Target, a putative transcriptional regulatory protein from Actinomycetes (possibly one domain of it): MATQIAKALLDAPDFIRLGLMLALERRPTEPRARTMFLQVRAQAFGQLVENFREFTPGLTDAHAHQVATYAMAGADGLFIAKEVGGDAVDLVALFELHARAIYDMARRFVEERKKR

Starting nanobody, with both chains numbered sequentially: QVQLQESGGGLVQAGGSLRLSCAVSGSSFNNLKMDWYRQAPGKQRELVASLAGSGSTNYADSVKGRFTITRDNAKNTVYLQMNSLKPEDTAVYYCHAKQFGLGGSYRVSHYWGQGTQVTVSS

The predicted pose of the binder on its target:
Amino acid sequence: MATQIAKALLDAPDFIRLGLMLALERRPTEPRARTMFLQVRAQAFGQLVENFREFTPGLTDAHAHQVATYAMAGADGLFIAKEVGGDAVDLVALFELHARAIYDMARRFVEERKKR
Amino acid sequence: QVQLQESGGGLVQAGGSLRLSCAVSGSSFNNLKMDWYRQAPGKQRELVASLAGSGSTNYADSVKGRFTITRDNAKNTVYLQMNSLKPEDTAVYYCHAKQFGLGGSYRVSHYWGQGTQVTVSS
């Protein structure tokens, strides 16, 4: 699973690179490409929230949004790390670590609520 | 990539017990939700028990109190302990895994075992 994420990013670097640049550098009139990129991310975010809810019943709306936000932010950061570090960055291994950390975090939120 | 192999089925008298095993290979349990389904002859496949990533369990009403789903992370194996078996429990039992990914599409993948026959005689 994490391998598929890494391969997708390596196969579509121009889309992610342009999208992140457009998201961060605002213009008086935003190009249509920015809107398309944000729509794709919104759909992905919604799917992640639903996935985390199913994977960890009992996750609150707030925690589900937090976990999904961290999951997407981490993927963005790993893409940037690969662009900056080149061959020194093992993107596949890092996405596997990221996925493990994120699903562990979701479980932990549910466990912490039960201790209250 | 995820592969599931059931075992432990067989013939048992009503009131007896069986423990089904589902060995998981090709992935860790980290992002898997594990389920047991069953299908009796001429009927639709039905959910029997599920074990979410959080450890939360859910059971069909027909098996509550009699069946227990558990997981052994060290053996990468999921179990279904079936007690107080009834002839109505006769079916092929299937292990199912739902894999939650972090890919760009955030798709969920489904994997099925080949099934193991459970026959409960009067």

No one has measured binding here; the structures and the effects of every change are computed by a structure prediction model.

**Round 1: positions 54 and 56**

What does Ser54→Asn + Ser56→Val do to the binder's affinity for the target? Both residues sit in CDR2. In the parent sequence, Ser54 packs against target Thr56 and pairs backbone to backbone with target Phe55, while Ser56 makes only slight contact with target Pro57.

Prediction: raises it. Asn54 now reaches target Arg107 as well as Thr56, and its side chain hydrogen-bonds to the backbone of Pro57. Val56 packs against Pro57. A likely reason is that a longer polar side chain and a nonpolar one each find a suitable partner, though the round cannot divide the credit. Both substitutions carry forward.

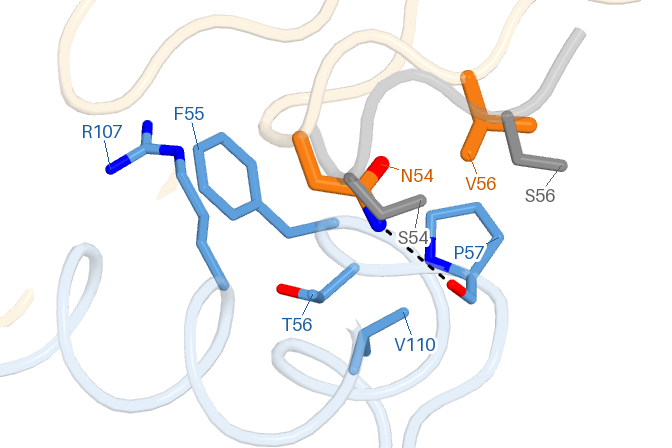
Ser54→Asn and Ser56→Val near target Phe55, Thr56, Pro57 and Arg107, with old side chains gray, new ones orange and target residues blue. Each close-up shows one of several predicted models, with close polar atoms joined by dashes; some don't hold up in repeat predictions, and the text doesn't count them.

**Round 2: positions 31 and 105**

Should Asn31→Asp + Ser105→Asn be avoided? Asn31, in CDR1, packs on target Tyr103. Ser105, in CDR3, makes a hydrogen bond from its backbone to target Asp11.

Prediction: yes, binding drops sharply. The model settles on no reliable pose for this pair, so there are no new contacts to interpret. Asp31 adds a negative charge and Asn105 a larger polar side chain, but nothing yet says which of them matters. The parent sequence stays as it was.

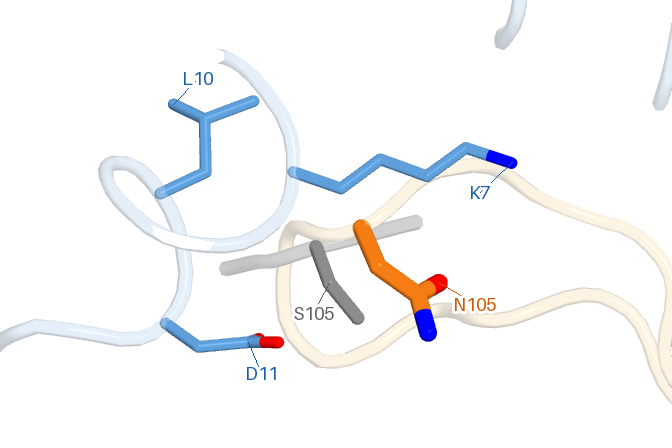
Ser105→Asn laid onto the parent's pose, near target Lys7, Leu10 and Asp11.

**Round 3: position 105**

Give me a call on Ser105→Asn alone: keep, cut, or indifferent? The parent's Ser105 still holds target Asp11 through its backbone.

Prediction: indifferent; binding is about flat. Asn105 keeps a hydrogen bond to Asp11 and packs against it too, probably because its polar amide suits an acidic neighbor. Since this substitution is harmless by itself, suspicion for the previous round's loss shifts to Asp31, although the two together could still behave differently. Ser105 remains in the parent.

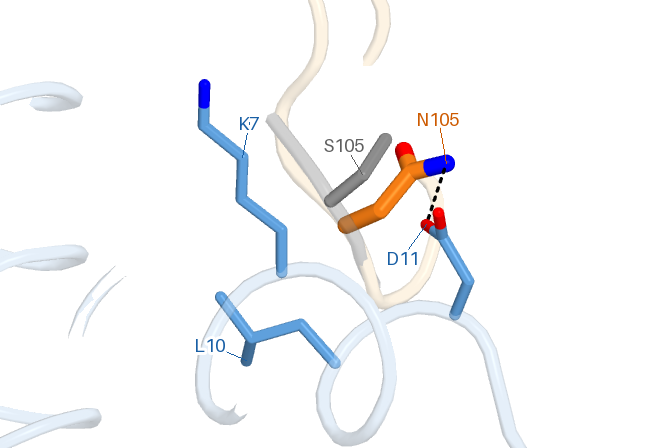
Ser105→Asn near target Lys7, Leu10 and Asp11.

**Round 4: positions 32 and 106**

Would Leu32→Tyr + Tyr106→His be a step backward for this binder? Leu32, in CDR1, only grazes target Phe55. Tyr106, in CDR3, is much busier: it packs on target Ala44, Leu48 and Met72, and its backbone hydrogen-bonds to Asn51.

Prediction: yes, binding worsens greatly. No dependable pose emerges, so the new contacts are unknown. Histidine is smaller and more polar than tyrosine, which may suit this largely nonpolar patch less well, but Tyr32 changes at the same time and could share the blame. The parent is unchanged.

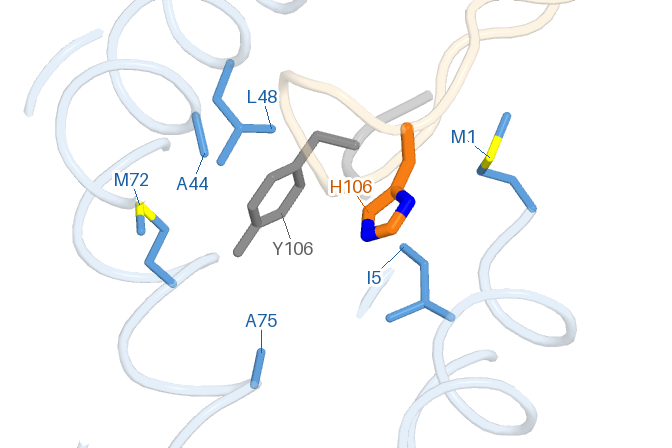
Tyr106→His near target Ala44, Leu48, Met72 and Ala75.

**Round 5: position 106**

What does Tyr106→Met do to the binder's affinity for the target? The same tyrosine, with the same packing on Ala44, Leu48 and Met72, is now the only residue to change.

Prediction: lowers it, by a large margin. Again the model offers no trustworthy pose. Methionine is nonpolar, so greasiness alone does not seem to be enough here; the likelier loss is tyrosine's aromatic ring, its hydroxyl, or both. Tyr106 stays.

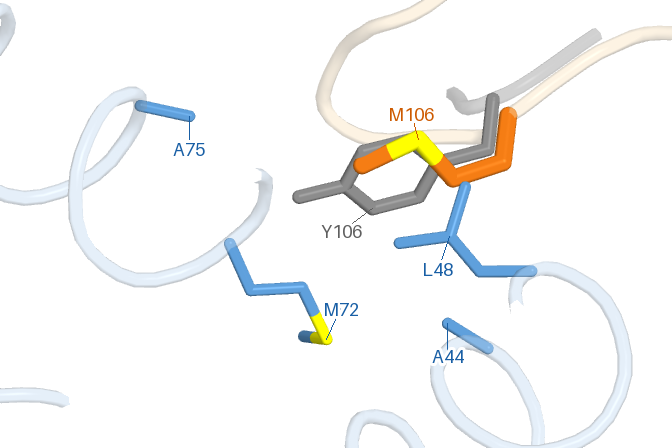
Tyr106→Met near target Ala44, Leu48, Met72 and Ala75.

**Round 6: position 54**

Should Asn54→His be avoided? Asn54, carried forward from the first round, packs on target Thr56 and Arg107 and hydrogen-bonds through its side chain to the backbone of Pro57.

Prediction: yes, binding drops sharply. The modelled complex is too uncertain to show what His54 touches. Histidine is also polar, but its ring is bulkier than asparagine's compact amide, so a poorer fit is a reasonable guess. The parent keeps Asn54.

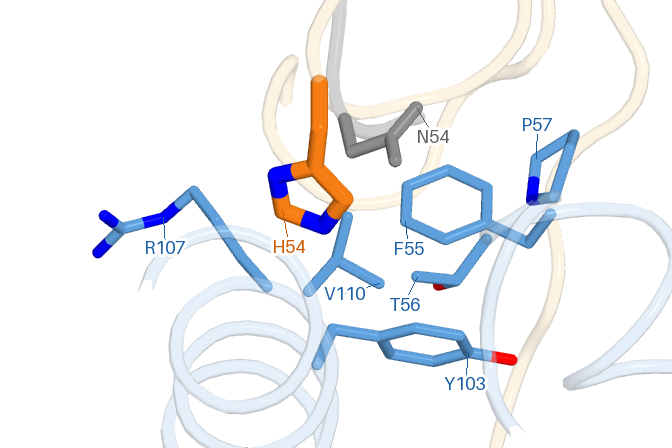
Asn54→His near target Thr56, Pro57, Tyr103 and Arg107.

**Round 7: positions 104 and 108**

Give me a call on Gly104→Lys + Val108→Ser: keep, cut, or indifferent? Both belong to CDR3 and do little in the parent: Gly104 lightly meets target Leu10 and Asp11, and Val108 lightly meets target Asn51.

Prediction: cut; binding worsens greatly. With no reliable pose, the contacts cannot explain the result. One possibility is that the long, charged lysine sits poorly beside the nonpolar residues near position 104, but the loss of Val108 is just as open to suspicion. Neither substitution is kept.

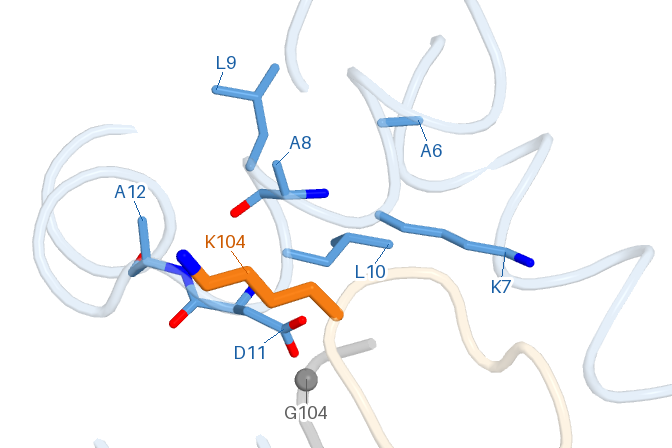
Gly104→Lys laid onto the parent's pose, near target Lys7, Leu9, Leu10 and Asp11.

**Round 8: position 52**

Would Ala52→Tyr be a step backward for this binder? Ala52 is a small CDR2 residue that packs on target Pro57.

Prediction: yes, binding worsens, though less drastically than in the rounds just before. Tyr52 keeps Pro57 and adds Phe55. Around it, however, binder Lys33 loses its salt bridge to target Glu54, and Gly53 loses its backbone bonds to Phe55 and Arg107. The bulky ring probably gains its own contact at its neighbors' expense. Ala52 stays in the parent.

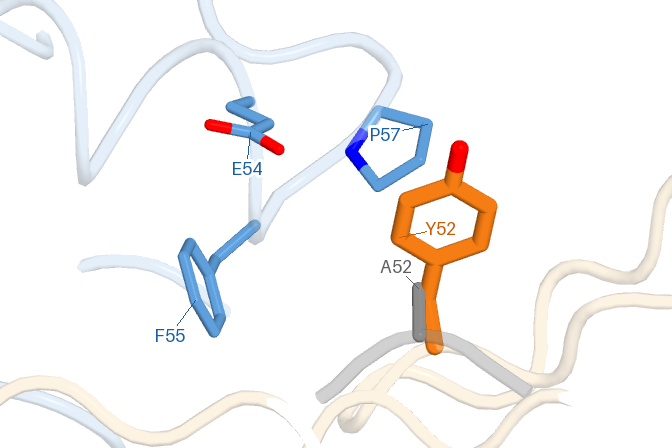
Ala52→Tyr near target Glu54, Phe55 and Pro57.

**Round 9: position 104**

What does Gly104→Leu do to the binder's affinity for the target? Gly104 has no side chain and meets target Leu10 and Asp11 only lightly.

Prediction: raises it. Leu104 packs into a nonpolar group made of target Leu9, Ile16, Ala75 and Phe79. The gain comes even though the backbone bonds from Gly53 to Arg107 and from Tyr106 to Asn51 disappear, so burying a greasy side chain probably outweighs them. Leu104 joins the parent sequence.

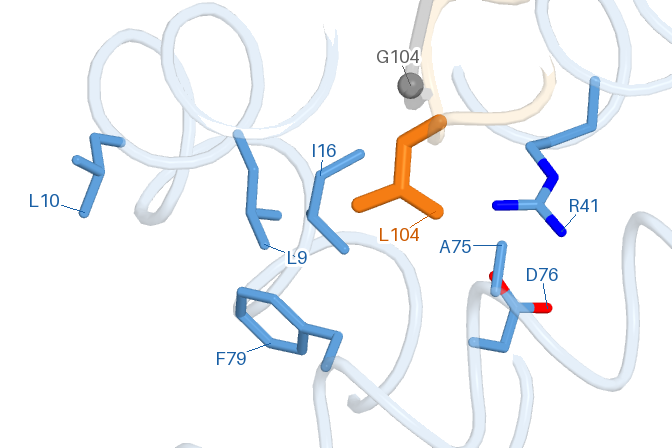
Gly104→Leu near target Leu9, Ile16, Ala75 and Phe79.

**Round 10: positions 29 and 54**

Should Phe29→Leu + Asn54→Ser be avoided? Phe29, in CDR1, has no lasting contact with the target. Asn54 still holds Thr56, Arg107 and the backbone of Pro57.

Prediction: yes, binding drops sharply. Ser54 keeps only Thr56, and the salt bridge between binder Lys33 and target Glu54 is lost as well. Serine's shorter side chain may simply not reach what asparagine reaches. Leu29 changes alongside it, so the blame is not settled. The parent stays put.

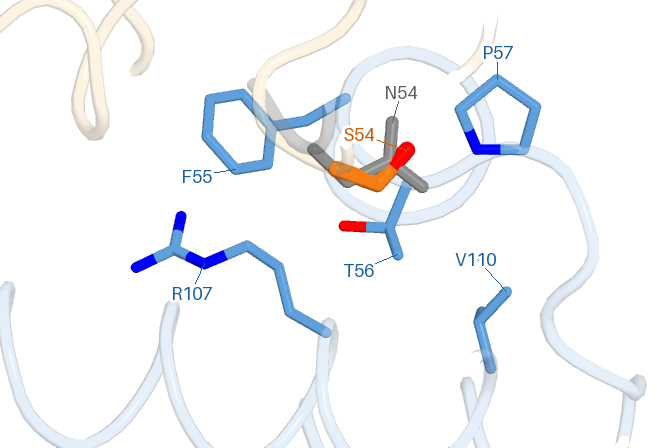
Asn54→Ser near target Phe55, Thr56, Pro57 and Arg107.

**Round 11: positions 103 and 111**

Give me a call on Gly103→Ile + Tyr111→Ala: keep, cut, or indifferent? Gly103 lies next to Leu104 in CDR3 and lightly meets target Ile5 and Phe95. Tyr111, at the far end of the loop, has no steady contact with the target.

Prediction: cut; binding worsens greatly. Ile103 does gain packing on Ile5, Leu9, Ala75 and Phe95, yet Gly53 loses its backbone pairing with Phe55, and both Lys98 and Phe100 stop packing on Glu54. New greasy contact is evidently no guarantee of a better binder. The contacts do not show which substitution does the harm, and neither is adopted.

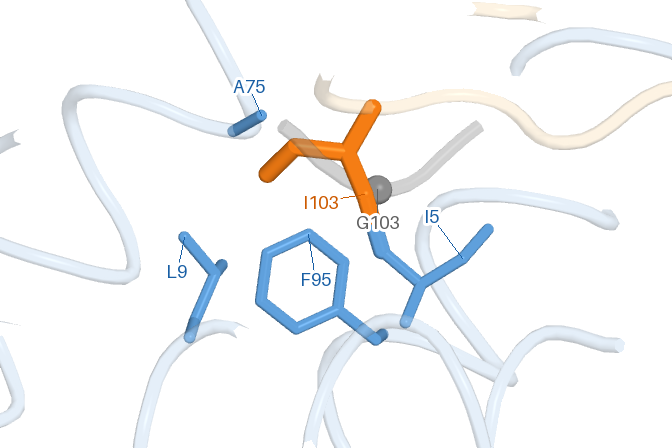
Gly103→Ile near target Ile5, Leu9, Ala75 and Phe95.

**Round 12: positions 26 and 56**

Would Gly26→Asn + Val56→Pro be a step backward for this binder? Gly26, in CDR1, has no steady target contact. Val56 packs on target Pro57.

Prediction: yes, binding worsens greatly. Pro56 loses the contact with Pro57, and Asn26 gains none. Losing one small contact seems too little to account for so large a drop, and the two substitutions cannot be separated. The parent keeps Gly26 and Val56.

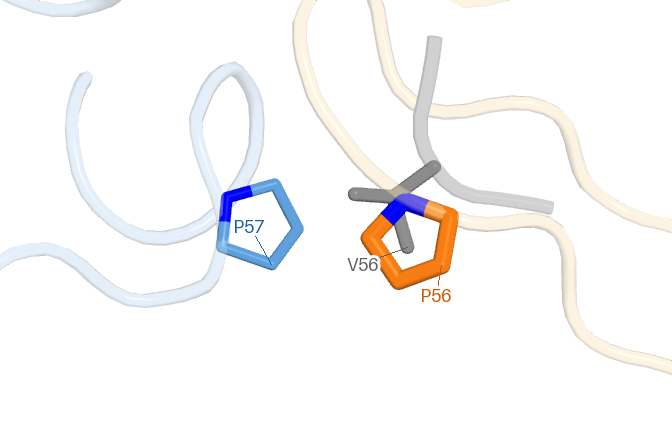
Val56→Pro near target Pro57.

**Round 13: position 100**

What does Phe100→Leu do to the binder's affinity for the target? Phe100, in CDR3, packs on target Asn51, Glu54 and Phe55, with a backbone hydrogen bond to Tyr103.

Prediction: raises it. Leu100 packs on Leu48, Asn51, Phe52 and Phe55, while binder Lys33 and Lys98 now pack on Phe55 too. The smaller side chain appears to trade the acidic Glu54 for more nonpolar company, which suits leucine. Leu100 is carried forward.

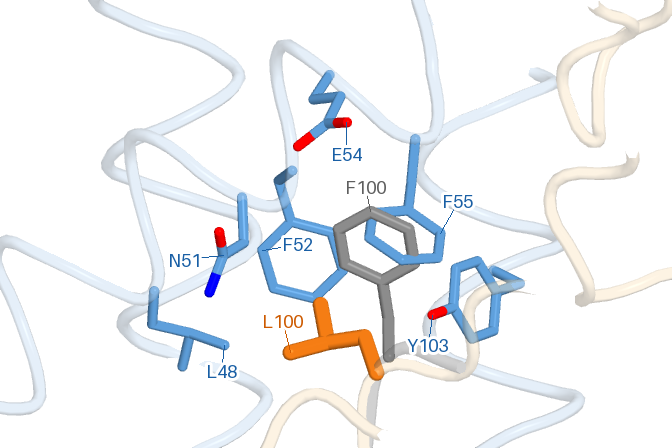
Phe100→Leu near target Leu48, Asn51, Phe52, Glu54 and Phe55.

**Round 14: positions 53 and 105**

Should Gly53→Asn + Ser105→Asn be avoided? Gly53, in CDR2, pairs backbone to backbone with target Phe55. Ser105 packs on target Leu10 and hydrogen-bonds to Asp11.

Prediction: no, it boosts binding. Asn53 keeps the backbone pairing and adds a hydrogen bond to Thr56, while Asn105 repeats serine's contacts. Because Ser105→Asn alone is neutral in Round 3, Asn53 is the likelier source of the gain, though the parent has changed since then. Both substitutions enter the parent sequence.

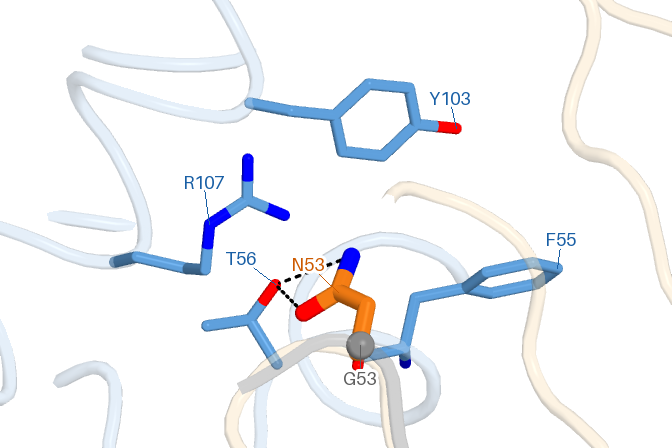
Gly53→Asn near target Phe55, Thr56, Tyr103 and Arg107.

**Round 15: position 29**

Give me a call on Phe29→Ile: keep, cut, or indifferent? Phe29 makes no steady contact with the target.

Prediction: indifferent; binding is about flat. Ile29 makes no steady contact either. Nearby, Asn31 loses a hydrogen bond to target Arg107, apparently at little cost. One nonpolar residue replaces another away from the target, so a small effect is unsurprising. Phe29 remains in the parent.

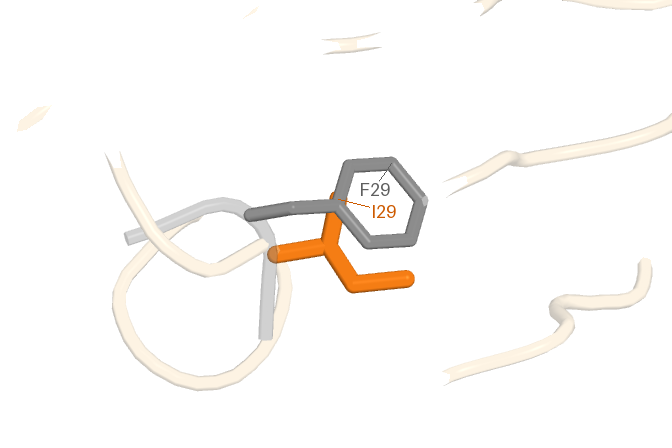
Phe29→Ile, with no target residue close enough to be drawn.

**Round 16: positions 33 and 99**

Would Lys33→Leu + Gln99→Met be a step backward for this binder? Lys33, in CDR1, packs on target Glu54 and Phe55. Gln99, in CDR3, only skims Phe55.

Prediction: no, more like standing still. Leu33 packs on the same two residues, and Met99 skims Phe55 just as glutamine does. With the contacts preserved, a flat result is easy to accept. The parent is unchanged.

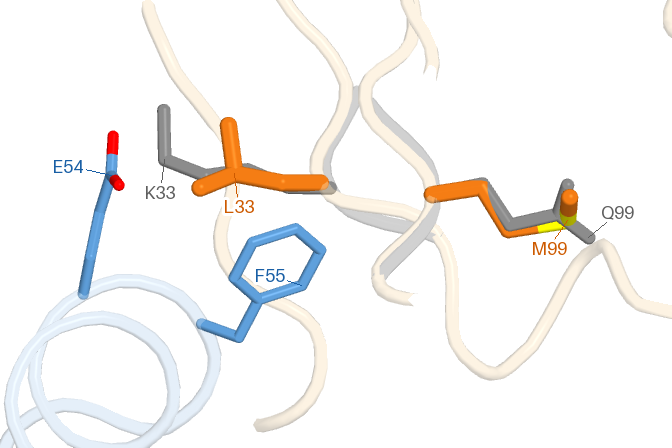
Lys33→Leu and Gln99→Met near target Glu54 and Phe55.

**Round 17: position 33**

What does Lys33→Leu alone do to the binder's affinity for the target? Lys33 again starts out packed on Glu54 and Phe55.

Prediction: nothing meaningful; affinity holds about steady. Leu33 keeps both contacts. Lysine's charge could favor Glu54 and leucine's greasiness could favor Phe55, so the two may roughly balance. Lys33 stays in the parent.

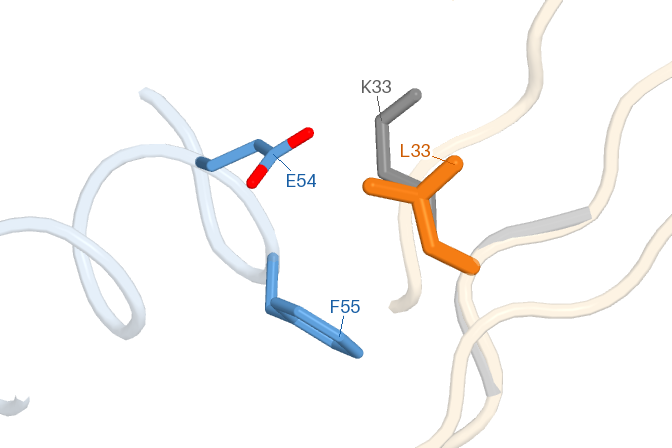
Lys33→Leu near target Glu54 and Phe55.

**Round 18: positions 54 and 106**

Should Asn54→Phe + Tyr106→Met be avoided? Asn54 holds Thr56, Arg107 and the backbone of Pro57. Tyr106 packs on Leu48 and Met72.

Prediction: yes, binding drops sharply. Phe54 packs on Thr56, Ala106 and Arg107 but gives up the bond to Pro57, and Met106 packs on Leu48, Ala71 and Met72. Hydrogen bonds from Asn31 to Arg107 and from the Leu100 backbone to Tyr103 also vanish. Lost polar contacts may outweigh the added packing, with the blame shared between the two. The parent stands.

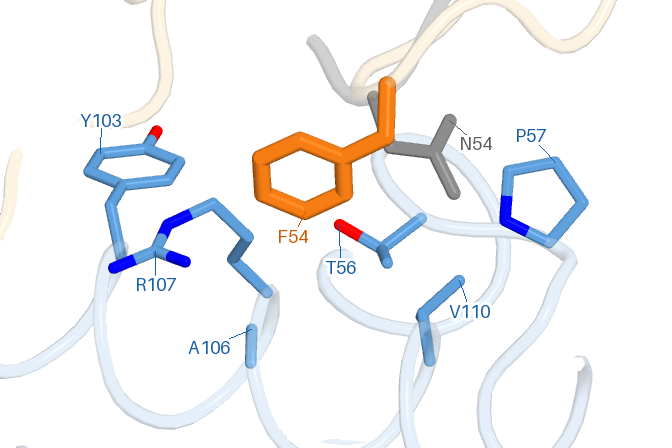
Asn54→Phe near target Thr56, Pro57, Ala106 and Arg107.

**What this target wants from a binder**

The best design combines Gly53→Asn, Ser54→Asn, Ser56→Val, Phe100→Leu, Gly104→Leu and Ser105→Asn, and is predicted to bind far better than the starting nanobody: QVQLQESGGGLVQAGGSLRLSCAVSGSSFNNLKMDWYRQAPGKQRELVASLANNGVTNYADSVKGRFTITRDNAKNTVYLQMNSLKPEDTAVYYCHAKQLGLGLNYRVSHYWGQGTQVTVSS

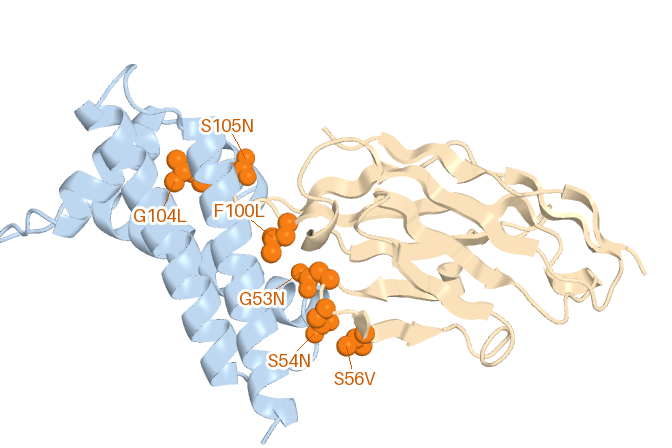
The whole final complex, with the target pale blue, the binder pale orange and the side chains that differ from the start shown as orange spheres.

The predictions favor a binder that presses nonpolar CDR3 side chains onto the target's helices while CDR2 makes polar contacts around target residues 55 to 57. In CDR3, leucine is favored at 100, facing Leu48, Phe52 and Phe55, and at 104, facing Ile16, Ala75 and Phe79. Tyrosine is favored at 106: methionine alone costs a great deal, and histidine fares badly in a pair. Position 105 accepts serine or asparagine beside Asp11.

In CDR2, asparagine is the best choice seen at 54. Histidine alone is heavily disfavored, and serine and phenylalanine do poorly in pairs. Asparagine at 53 and valine at 56 look helpful, though each arrives with a partner. Position 52 should stay small.

Position 33 tolerates lysine or leucine. Lys98 and binder Arg107 form modelled salt bridges with target Glu54 and Asp11, but neither is ever varied, so their importance is only inferred. Asp31, Lys104, Pro56 and the Ile103 with Ala111 pairing are best approached with caution, since each appears only in a losing combination. The broader lesson is that added contact helps only when neighboring contacts survive it or the gain outweighs their loss.